Interviewer: The target is a DNA-binding transcriptional MerR regulator from Pectinatus.

Target sequence: MDKNCNDYFTSGELSSLYKIPKQTLLYYDKIGLLKPAFISSNGYRHYAISQYLTLEIILNLRKLDIPIARIKEYITNKSPDTFIKLLAEKDEECLSTIAFMEKLHQNILRVKENTEQLHNVILNQIFLTYESSKPLCLTPIGKNIKDKALIKMIARHVYNVFSEGQFKQKTVGWMVDGNEFFNDRPNKAAAFYSVYDNDSKLSVDNTYIRPAGLYLKLSFQGSYYQKIHKIMTILQNFMHVNGLEPIGNIFVAPVQNHWVTDDVEHYINKIILRVKSIKKAAI

Starting minibinder sequence: GDDDDEEDEKKAKAFKALLKRKIAQAFKDYEENGGGGLTPKEFVQQLIQLVWSQLTEAVLSEDDDDADSTPTKLYIKVAIEFAKELKALAAAL

The two are predicted to dock like this:
Amino acid sequence: MDKNCNDYFTSGELSSLYKIPKQTLLYYDKIGLLKPAFISSNGYRHYAISQYLTLEIILNLRKLDIPIARIKEYITNKSPDTFIKLLAEKDEECLSTIAFMEKLHQNILRVKENTEQLHNVILNQIFLTYESSKPLCLTPIGKNIKDKALIKMIARHVYNVFSEGQFKQKTVGWMVDGNEFFNDRPNKAAAFYSVYDNDSKLSVDNTYIRPAGLYLKLSFQGSYYQKIHKIMTILQNFMHVNGLEPIGNIFVAPVQNHWVTDDVEHYINKIILRVKSIKKAAI
Amino acid sequence: GDDDDEEDEKKAKAFKALLKRKIAQAFKDYEENGGGGLTPKEFVQQLIQLVWSQLTEAVLSEDDDDADSTPTKLYIKVAIEFAKELKALAAAL
């Protein structure tokens, strides 16, 4: 074949035009993305002038993060219609990424704002408020579940309840059976729970409904394990003095936890307990 | 014995004095703020909340984690006495 050296680029010449490493062209040859027109007797790769245009396409589609396999497919079947299809697929991917990042941004802001509100938490005050019903994502704890198995259940709860890709500050509270709580077993949790929201993996139809009614709420600082018997005694006396009786289960919500402190004595937990007035015979 | 009873009674007297000081200060703040948007009845109901909040703080501050300890029982008795008196006042308003 009669070849003029002015009609071809060496690997060095072609790579210099695009300011890319020569090894990039060697790699493209190896994977079949851009093969030289011929290899000279001294082993140098030579590229036709038209391959400058093919390399332009390859490099620009790579800037769009388009997979090499898709670039090969396009180059072998170029047309306006196939180019439109390729670009439409990439545009759809870009729009999906934007939506993900906008959601991530909003989640970060929400957690930041909630963390700022920790300065405003009112400790040691008993609130008595009427609450509407609330759907909860609830994971029952089996009998005789201890230590490592309990941690595995927390992990299972998180996996089943929270969507992938969300910010990892995912709040998990616990529910204590009312009979266990007031019979001196407030540390025996019956279930883990999280508040249902639109991002929850569970359908709202599969949630536990915490009933509407009158609630006592108390936030306190310190180890739940060490302090809860004192808290129970305070709540029992408050209810007795005010003619109230507890109904149902006790819900514990972590307000300040391991995300922001290593000291269990700085944890803040909120006790949430439904009550009703003690009814007497008609007077 | 008897020495422990005297120390527990000192703690109860100190708690009662603390409640009196907190309530007196709350009345001063209420008057200085022109009521702060609260009716007198609403203000007295907030004083009842203050009593229970101070009780909770006192009980949780005891070094002994025993909920049945004598200081805890005495604090509760004091708090109930204040709460009942304030309740009667709120009902009169």
């Amino acid at each position: 074949m009669d070849k003029n050296c002015n009609d071809y680029f060496t690997s060095g010449e072609l790579s210099s035009l695009y300011k890319i490493p020569k090894q990039t062209l060697l790699y493209y040859d190896k994977i079949g993305l851009l093969k030289p027109a011929f290899i000279s007797s001294n082993g140098y790769r030579h590229y036709a002038i038209s391959q400058y245009l093919t390399l332009e396409i390859i490099l620009n589609l790579r800037k769009l993060d388009i997979p090499i396999a898709r670039i090969k497919e396009y180059i072998t079947n170029k047309s306006p219609d196939t180019f439109i299809k390729l670009l439409a697929e990439k545009d759809e991917e870009c729009l999906s990424t934007i939506a993900f990042m906008e959601k991530l941004h909003q989640n970060i802001l929400r957690v930041k704002e909630n963390t700022e509100q920790l300065h405003n938490v009112i400790l040691n005050q008993i609130f008595l408020t009427y609450e509407s019903s609330k759907p909860l994502c609830l994971t029952p704890i089996g009998k005789n579940i201890k230590d490592k198995a309990l941690i595995k259940m927390i992990a299972r709860h998180v996996y089943n309840v929270f969507s992938e890709g969300q910010f990892k500050q995912k709040t998990v509270g616990w529910m204590v059976d009312g009979n266990e709580f007031f019979n001196d077993r407030p540390n025996k949790a019956a279930a883990f729970y999280s508040v249902y929201d639109n991002d929850s993996k569970l359908s709202v139809d599969n949630t536990y409904i915490r009933p509407a009614g009158l609630y006592l709420k108390l936030s306190f600082q310190g180890s739940y394990y060490q302090k809860i018997h004192k808290i129970m005694t305070i709540l029992q006396n408050f209810m007795h003095v005010n003619g109230l009786e507890p109904i149902g289960n006790i819900f514990v919500a972590p307000v300040q936890n391991h995300w922001v402190t290593d000291d269990v004595e700085h944890y803040i937990n909120k006790i949430i307990l439904r009550v009703k007035s003690i009814k007497k015979a008609a007077i | 014995g008897d020495d422990d009873d005297e120390e527990d009674e000192k703690k109860a007297k100190a708690f009662k004095a603390l409640l009196k000081r907190k309530i007196a200060q709350a009345f001063k703040d209420y008057e200085e703020n022109g009521g702060g948007g609260l009716t007198p009845k609403e203000f007295v109901q907030q004083l009842i909340q203050l009593v229970w909040s101070q009780l909770t703080e006192a009980v949780l501050s005891e070094d002994d984690d025993d909920a049945d300890s004598t200081p805890t029982k005495l604090y509760i008795k004091v708090a109930i006495e204040f709460a009942k008196e304030l309740k009667a006042l709120a009902a009169a308003l």

Designer: Every structure and binding outcome here is computed, and none is measured.

Interviewer: Take L60N, A67E and K87S together. The binder's L60, in helix 2, rests against the target's K227, K230 and I231. Its loop residue A67 lies against H229 and K230, and K87, in helix 3, hydrogen-bonds to the target's V241 backbone. Does this design improve predicted recognition?

Designer: No, predicted recognition worsens sharply, and no reliable bound structure emerges. Losing a hydrophobic leucine could be costly, but the mutations can't be separated. The starting sequence remains the working design.

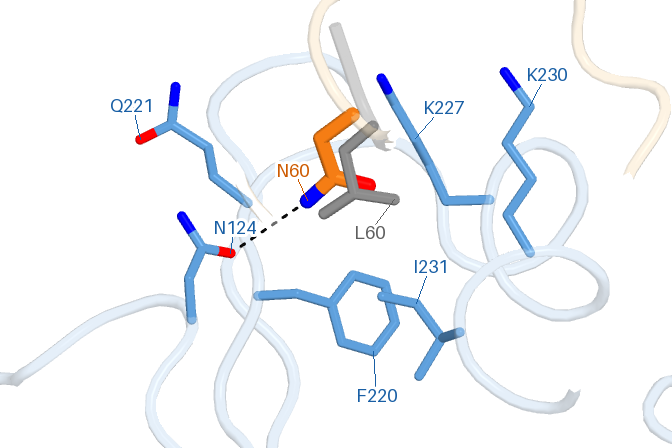
L60N near the target's K227, K230 and I231, with the old side chain gray, the new one orange and target residues blue. Dashes in these pictures mark polar contacts in a single prediction; the text follows the consensus of the predictions, so the two can differ.

Interviewer: The binder's D65, in the loop, forms a salt bridge with the target's K227. How do you rate D65E?

Designer: Most likely neutral for predicted binding, so it isn't kept. The longer glutamate gives up the bridge and leans on the target's Q226. Either that compensates, or the bridge contributes little.

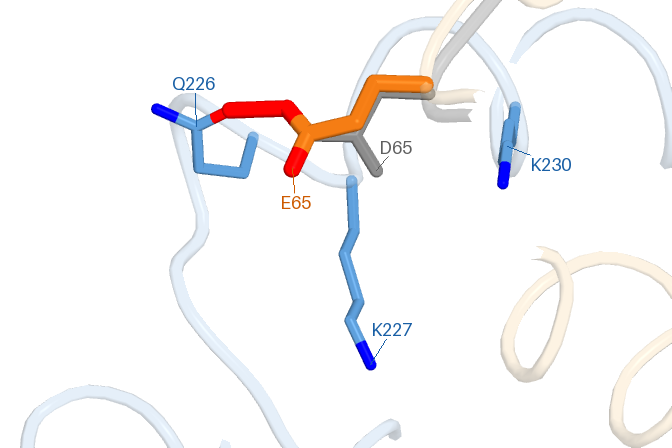
D65E with the target's Q226, K227 and K230.

Interviewer: Consider T56Q, E57Q and A67L. In binder helix 2, T56 sits against the target's N124 and I234, and E57 grazes N124. A67 meets H229 and K230. Does binding improve?

Designer: No, predicted binding is far worse, with no dependable pose, and all three are dropped. Larger side chains at 56 and 67 may crowd the interface, though this design can't identify a culprit.

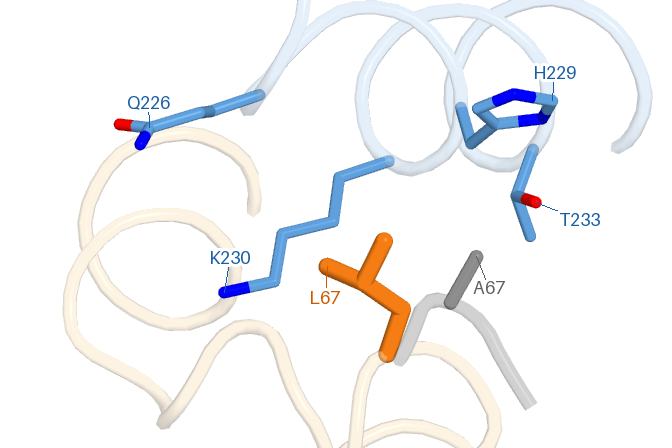
A67L, laid onto the earlier design's pose, with the target's Q226, H229, K230 and T233.

Interviewer: L18, in binder helix 1, has no lasting contact with the target. Does L18K make the binder less sticky?

Designer: No, it's predicted to be about equally sticky. The lysine also stays clear of the target, which probably explains why the added charge matters so little. We keep the leucine.

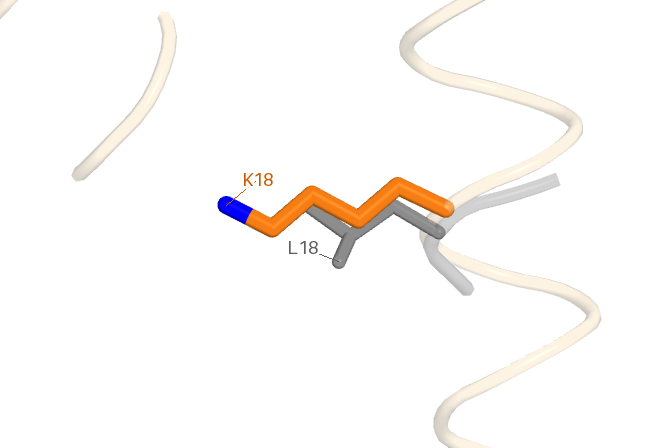
L18K, with no target residue close enough to be drawn.

Interviewer: Next are L60A, D65N and K87L. The binder's L60 contacts K227, K230 and I231, D65 pairs with K227, and K87 bonds to the V241 backbone. Should I prioritize this design?

Designer: No, predicted binding falls steeply, and the complex can't be placed with confidence. Hydrophobic bulk, a negative charge and a hydrogen-bond donor all go at once, so any could matter. The working design stays.

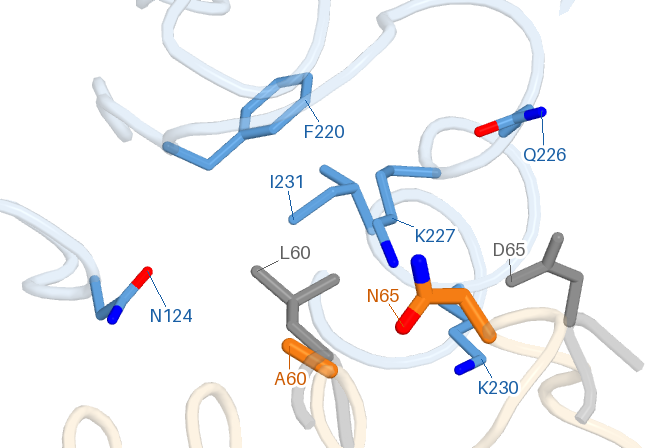
L60A and D65N, laid onto the earlier design's pose, with the target's F220, K227, K230 and I231.

Interviewer: What about T56Q alone, replacing the threonine that touches the target's N124 and I234? Is recognition better?

Designer: No, it's predicted to be much worse, again without a trustworthy pose, so T56 stays. This mutation is enough to account for the earlier loss with E57Q and A67L. A long, polar glutamine probably fits poorly beside the target's hydrophobic I234.

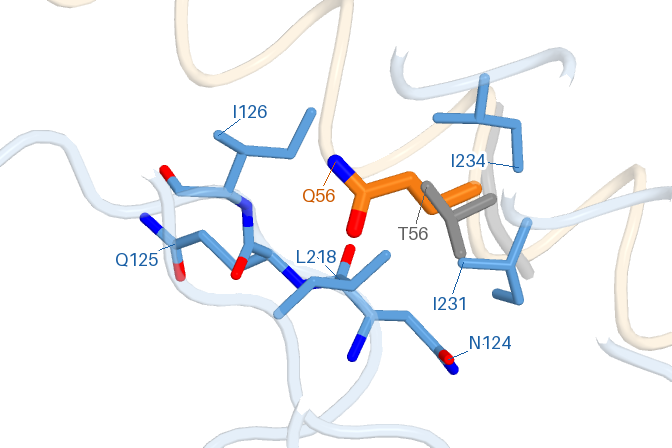
T56Q with the target's N124, I126, L218 and I234.

Interviewer: Rate A67L alone, where the binder's alanine lies against the target's H229 and K230.

Designer: Most likely harmful: predicted binding drops, and it isn't kept. Leucine holds on to H229 but loses K230. Its shape may keep the loop from settling against the target's helix.

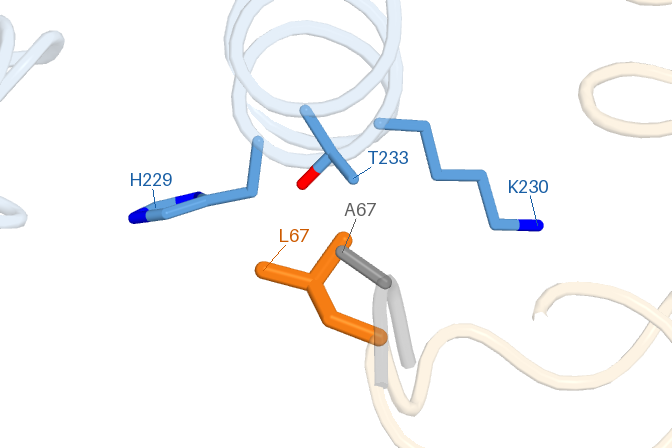
A67L with the target's H229, K230 and T233.

Interviewer: Does A67F, putting an aromatic ring at that same contact with H229 and K230, improve binding?

Designer: No, predicted binding is worse, so alanine stays. The phenylalanine makes no persistent contact with the target at all. The ring is probably too bulky to lie where the methyl group does.

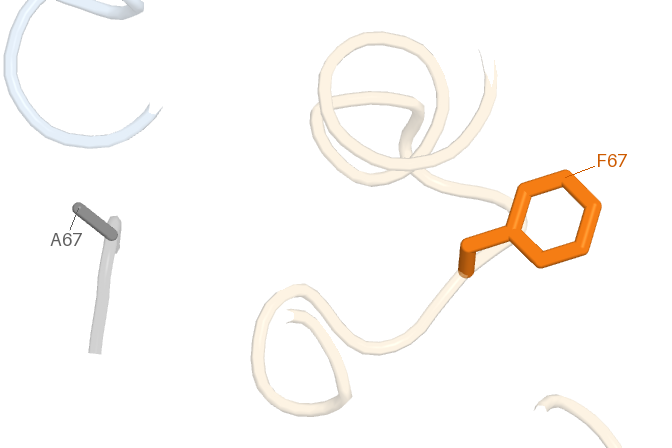
A67F, with the old binder laid onto the new pose and no target residue close enough to be drawn.

Interviewer: Now Q49T, E57Q and A67I. Q49, in binder helix 2, hydrogen-bonds to the target's Q125, E57 skims N124, and A67 touches H229 and K230. Is this design less sticky?

Designer: No, its predicted stickiness is about the same, and it isn't adopted. T49 touches Q125 without the hydrogen bond, Q57 still skims N124, and the binder's L60 picks up the target's F220. Unlike leucine, I67 keeps both H229 and K230, so shape may matter as well as size there. Gains and losses could also be cancelling.

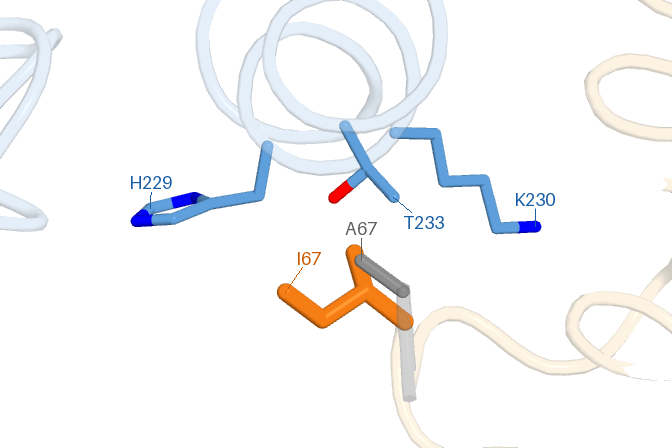
A67I with the target's H229, K230 and T233.

Interviewer: Take D64Q, A67Q and K87I. The binder's loop residue D64 has a backbone hydrogen bond with the target's K230, A67 rests on H229 and K230, and K87 bonds to the V241 backbone. Is this a priority?

Designer: No, predicted binding falls, and we carry none forward. Q64 preserves the backbone bond. Q67 keeps its neighbors, adds the target's T233 and hydrogen-bonds to D184. I87 loses its hydrogen bond and only brushes V241 and N242. That loss, or removing a negative charge near K230, may outweigh the added contacts.

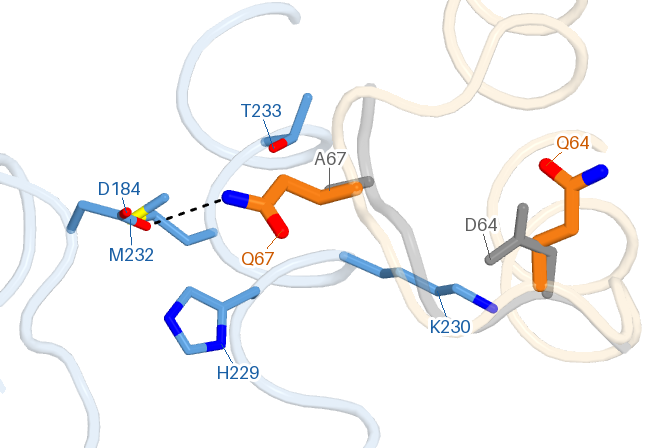
A67Q and D64Q with the target's D184, H229, K230 and T233.

Interviewer: Does T56I, at the binder's contact with N124 and I234, improve recognition?

Designer: Yes, predicted recognition improves, and this becomes the working design. I56 retains both contacts and reaches the target's I126 and L218. The binder's W52 and L55 now meet I234 too, while L60 trades K230 for F220. Isoleucine branches like threonine but replaces the hydroxyl with hydrocarbon, so it probably fills a hydrophobic patch that glutamine suits poorly.

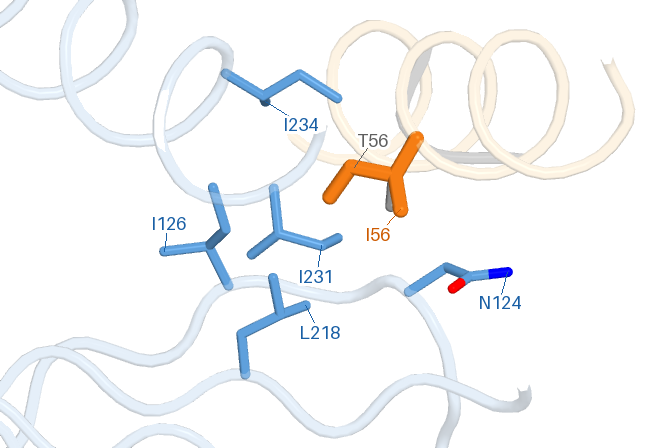
T56I with the target's N124, I126, L218 and I234.

Interviewer: In that working design, L60 nestles against the target's F220, K227 and I231, with a backbone hydrogen bond to K227. How do you rate L60A?

Designer: Most likely very harmful: predicted binding drops steeply, so leucine stays. Alanine keeps only the backbone bond. The binder's V59 loses its backbone bond to K230 and D65 its salt bridge, although K87 gains a bond to the V241 backbone. Leucine's bulk seems to anchor this end of the helix, which fits both earlier designs that replace it.

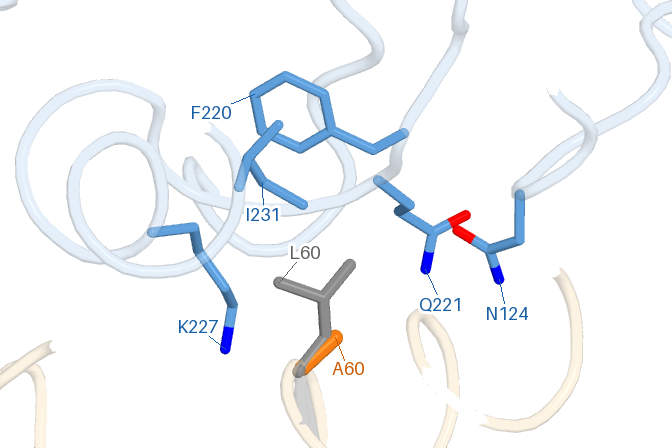
L60A with the target's F220, K227 and I231.

Interviewer: Consider W52F, D66L and I76Q. W52, in binder helix 2, covers the target's I234, N237, F238 and V241. D66, in the loop, grazes K230, and I76, in helix 3, touches N237. Does binding improve?

Designer: No, it's predicted to be worse, and the working design stands. F52 keeps only N237 and F238, L66 still grazes K230, and Q76 hydrogen-bonds to T233 and N237. Elsewhere, the binder's Q49 swaps its Q125 bond for contact with F238, A83 replaces I80 against V241, and E62 loses its backbone bond to K230. The smaller ring may cover too little hydrophobic surface, but that isn't isolated.

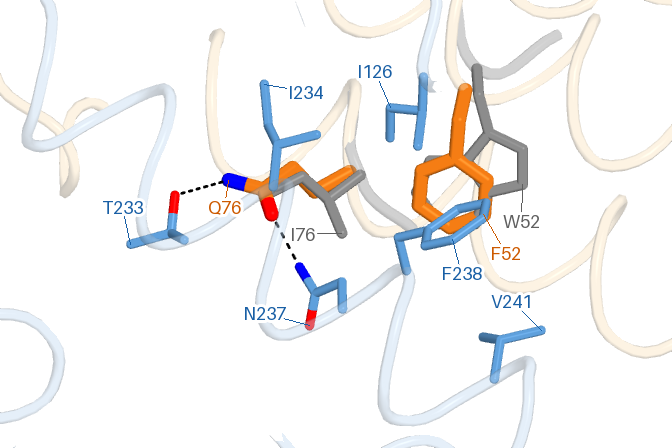
W52F and I76Q with the target's T233, I234, N237, F238 and V241.

Interviewer: Take K73L, Y75K and I80V, all in binder helix 3. K73 and Y75 have no consistent target contact, and I80 lies against N237 and V241. Does the binder become less sticky?

Designer: No, it's predicted to be stickier, and all three join the working design. L73 just brushes the target's T233, K75 stays clear, and V80 keeps both contacts. The binder's I76 gains T233 and I234, and E62 exchanges its backbone bond to K230 for a salt bridge. Helix 3 may seat more closely, but the mutated residues' own contacts don't explain the gain, and none can take sole credit.

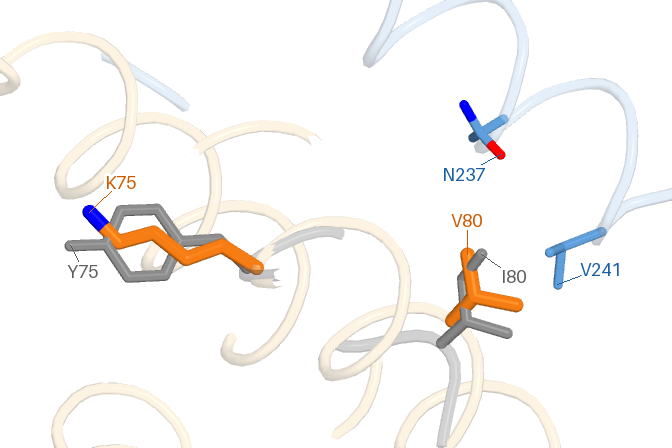
I80V and Y75K with the target's N237 and V241.

Interviewer: Which design is best overall?

Designer: The one carrying T56I, K73L, Y75K and I80V. It has a confidently modelled interface and is predicted to bind far better than the start.

Its sequence is: GDDDDEEDEKKAKAFKALLKRKIAQAFKDYEENGGGGLTPKEFVQQLIQLVWSQLIEAVLSEDDDDADSTPTLLKIKVAVEFAKELKALAAAL

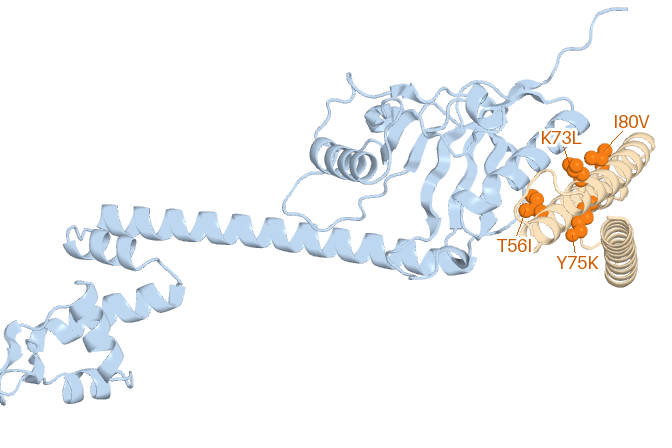
The whole final complex, with the target pale blue, the binder pale orange and side chains that differ from the start as orange spheres.

Interviewer: What does this target want from a binder?

Designer: The predictions favor a hydrophobic face on binder helix 2. The clearest cases are isoleucine at 56, against the target's I126, L218 and I234, and leucine at 60, against F220 and I231. Tryptophan at 52 spans I234 to V241 and looks worth keeping, though that evidence comes from a combined change. In helix 3, I76 and V80 extend the contact along the target's helix.

Around that core, the favored design has acidic E62 and D65 facing the target's K230 and K227, and hydrogen bonds from Q49, S53 and K87. Their individual value is less certain, since the bonds at 49 and 65 can go with little predicted change. Alanine suits position 67, where isoleucine may be tolerated. The predictions argue against leucine or phenylalanine at 67, glutamine at 56, and shrinking the leucine at 60.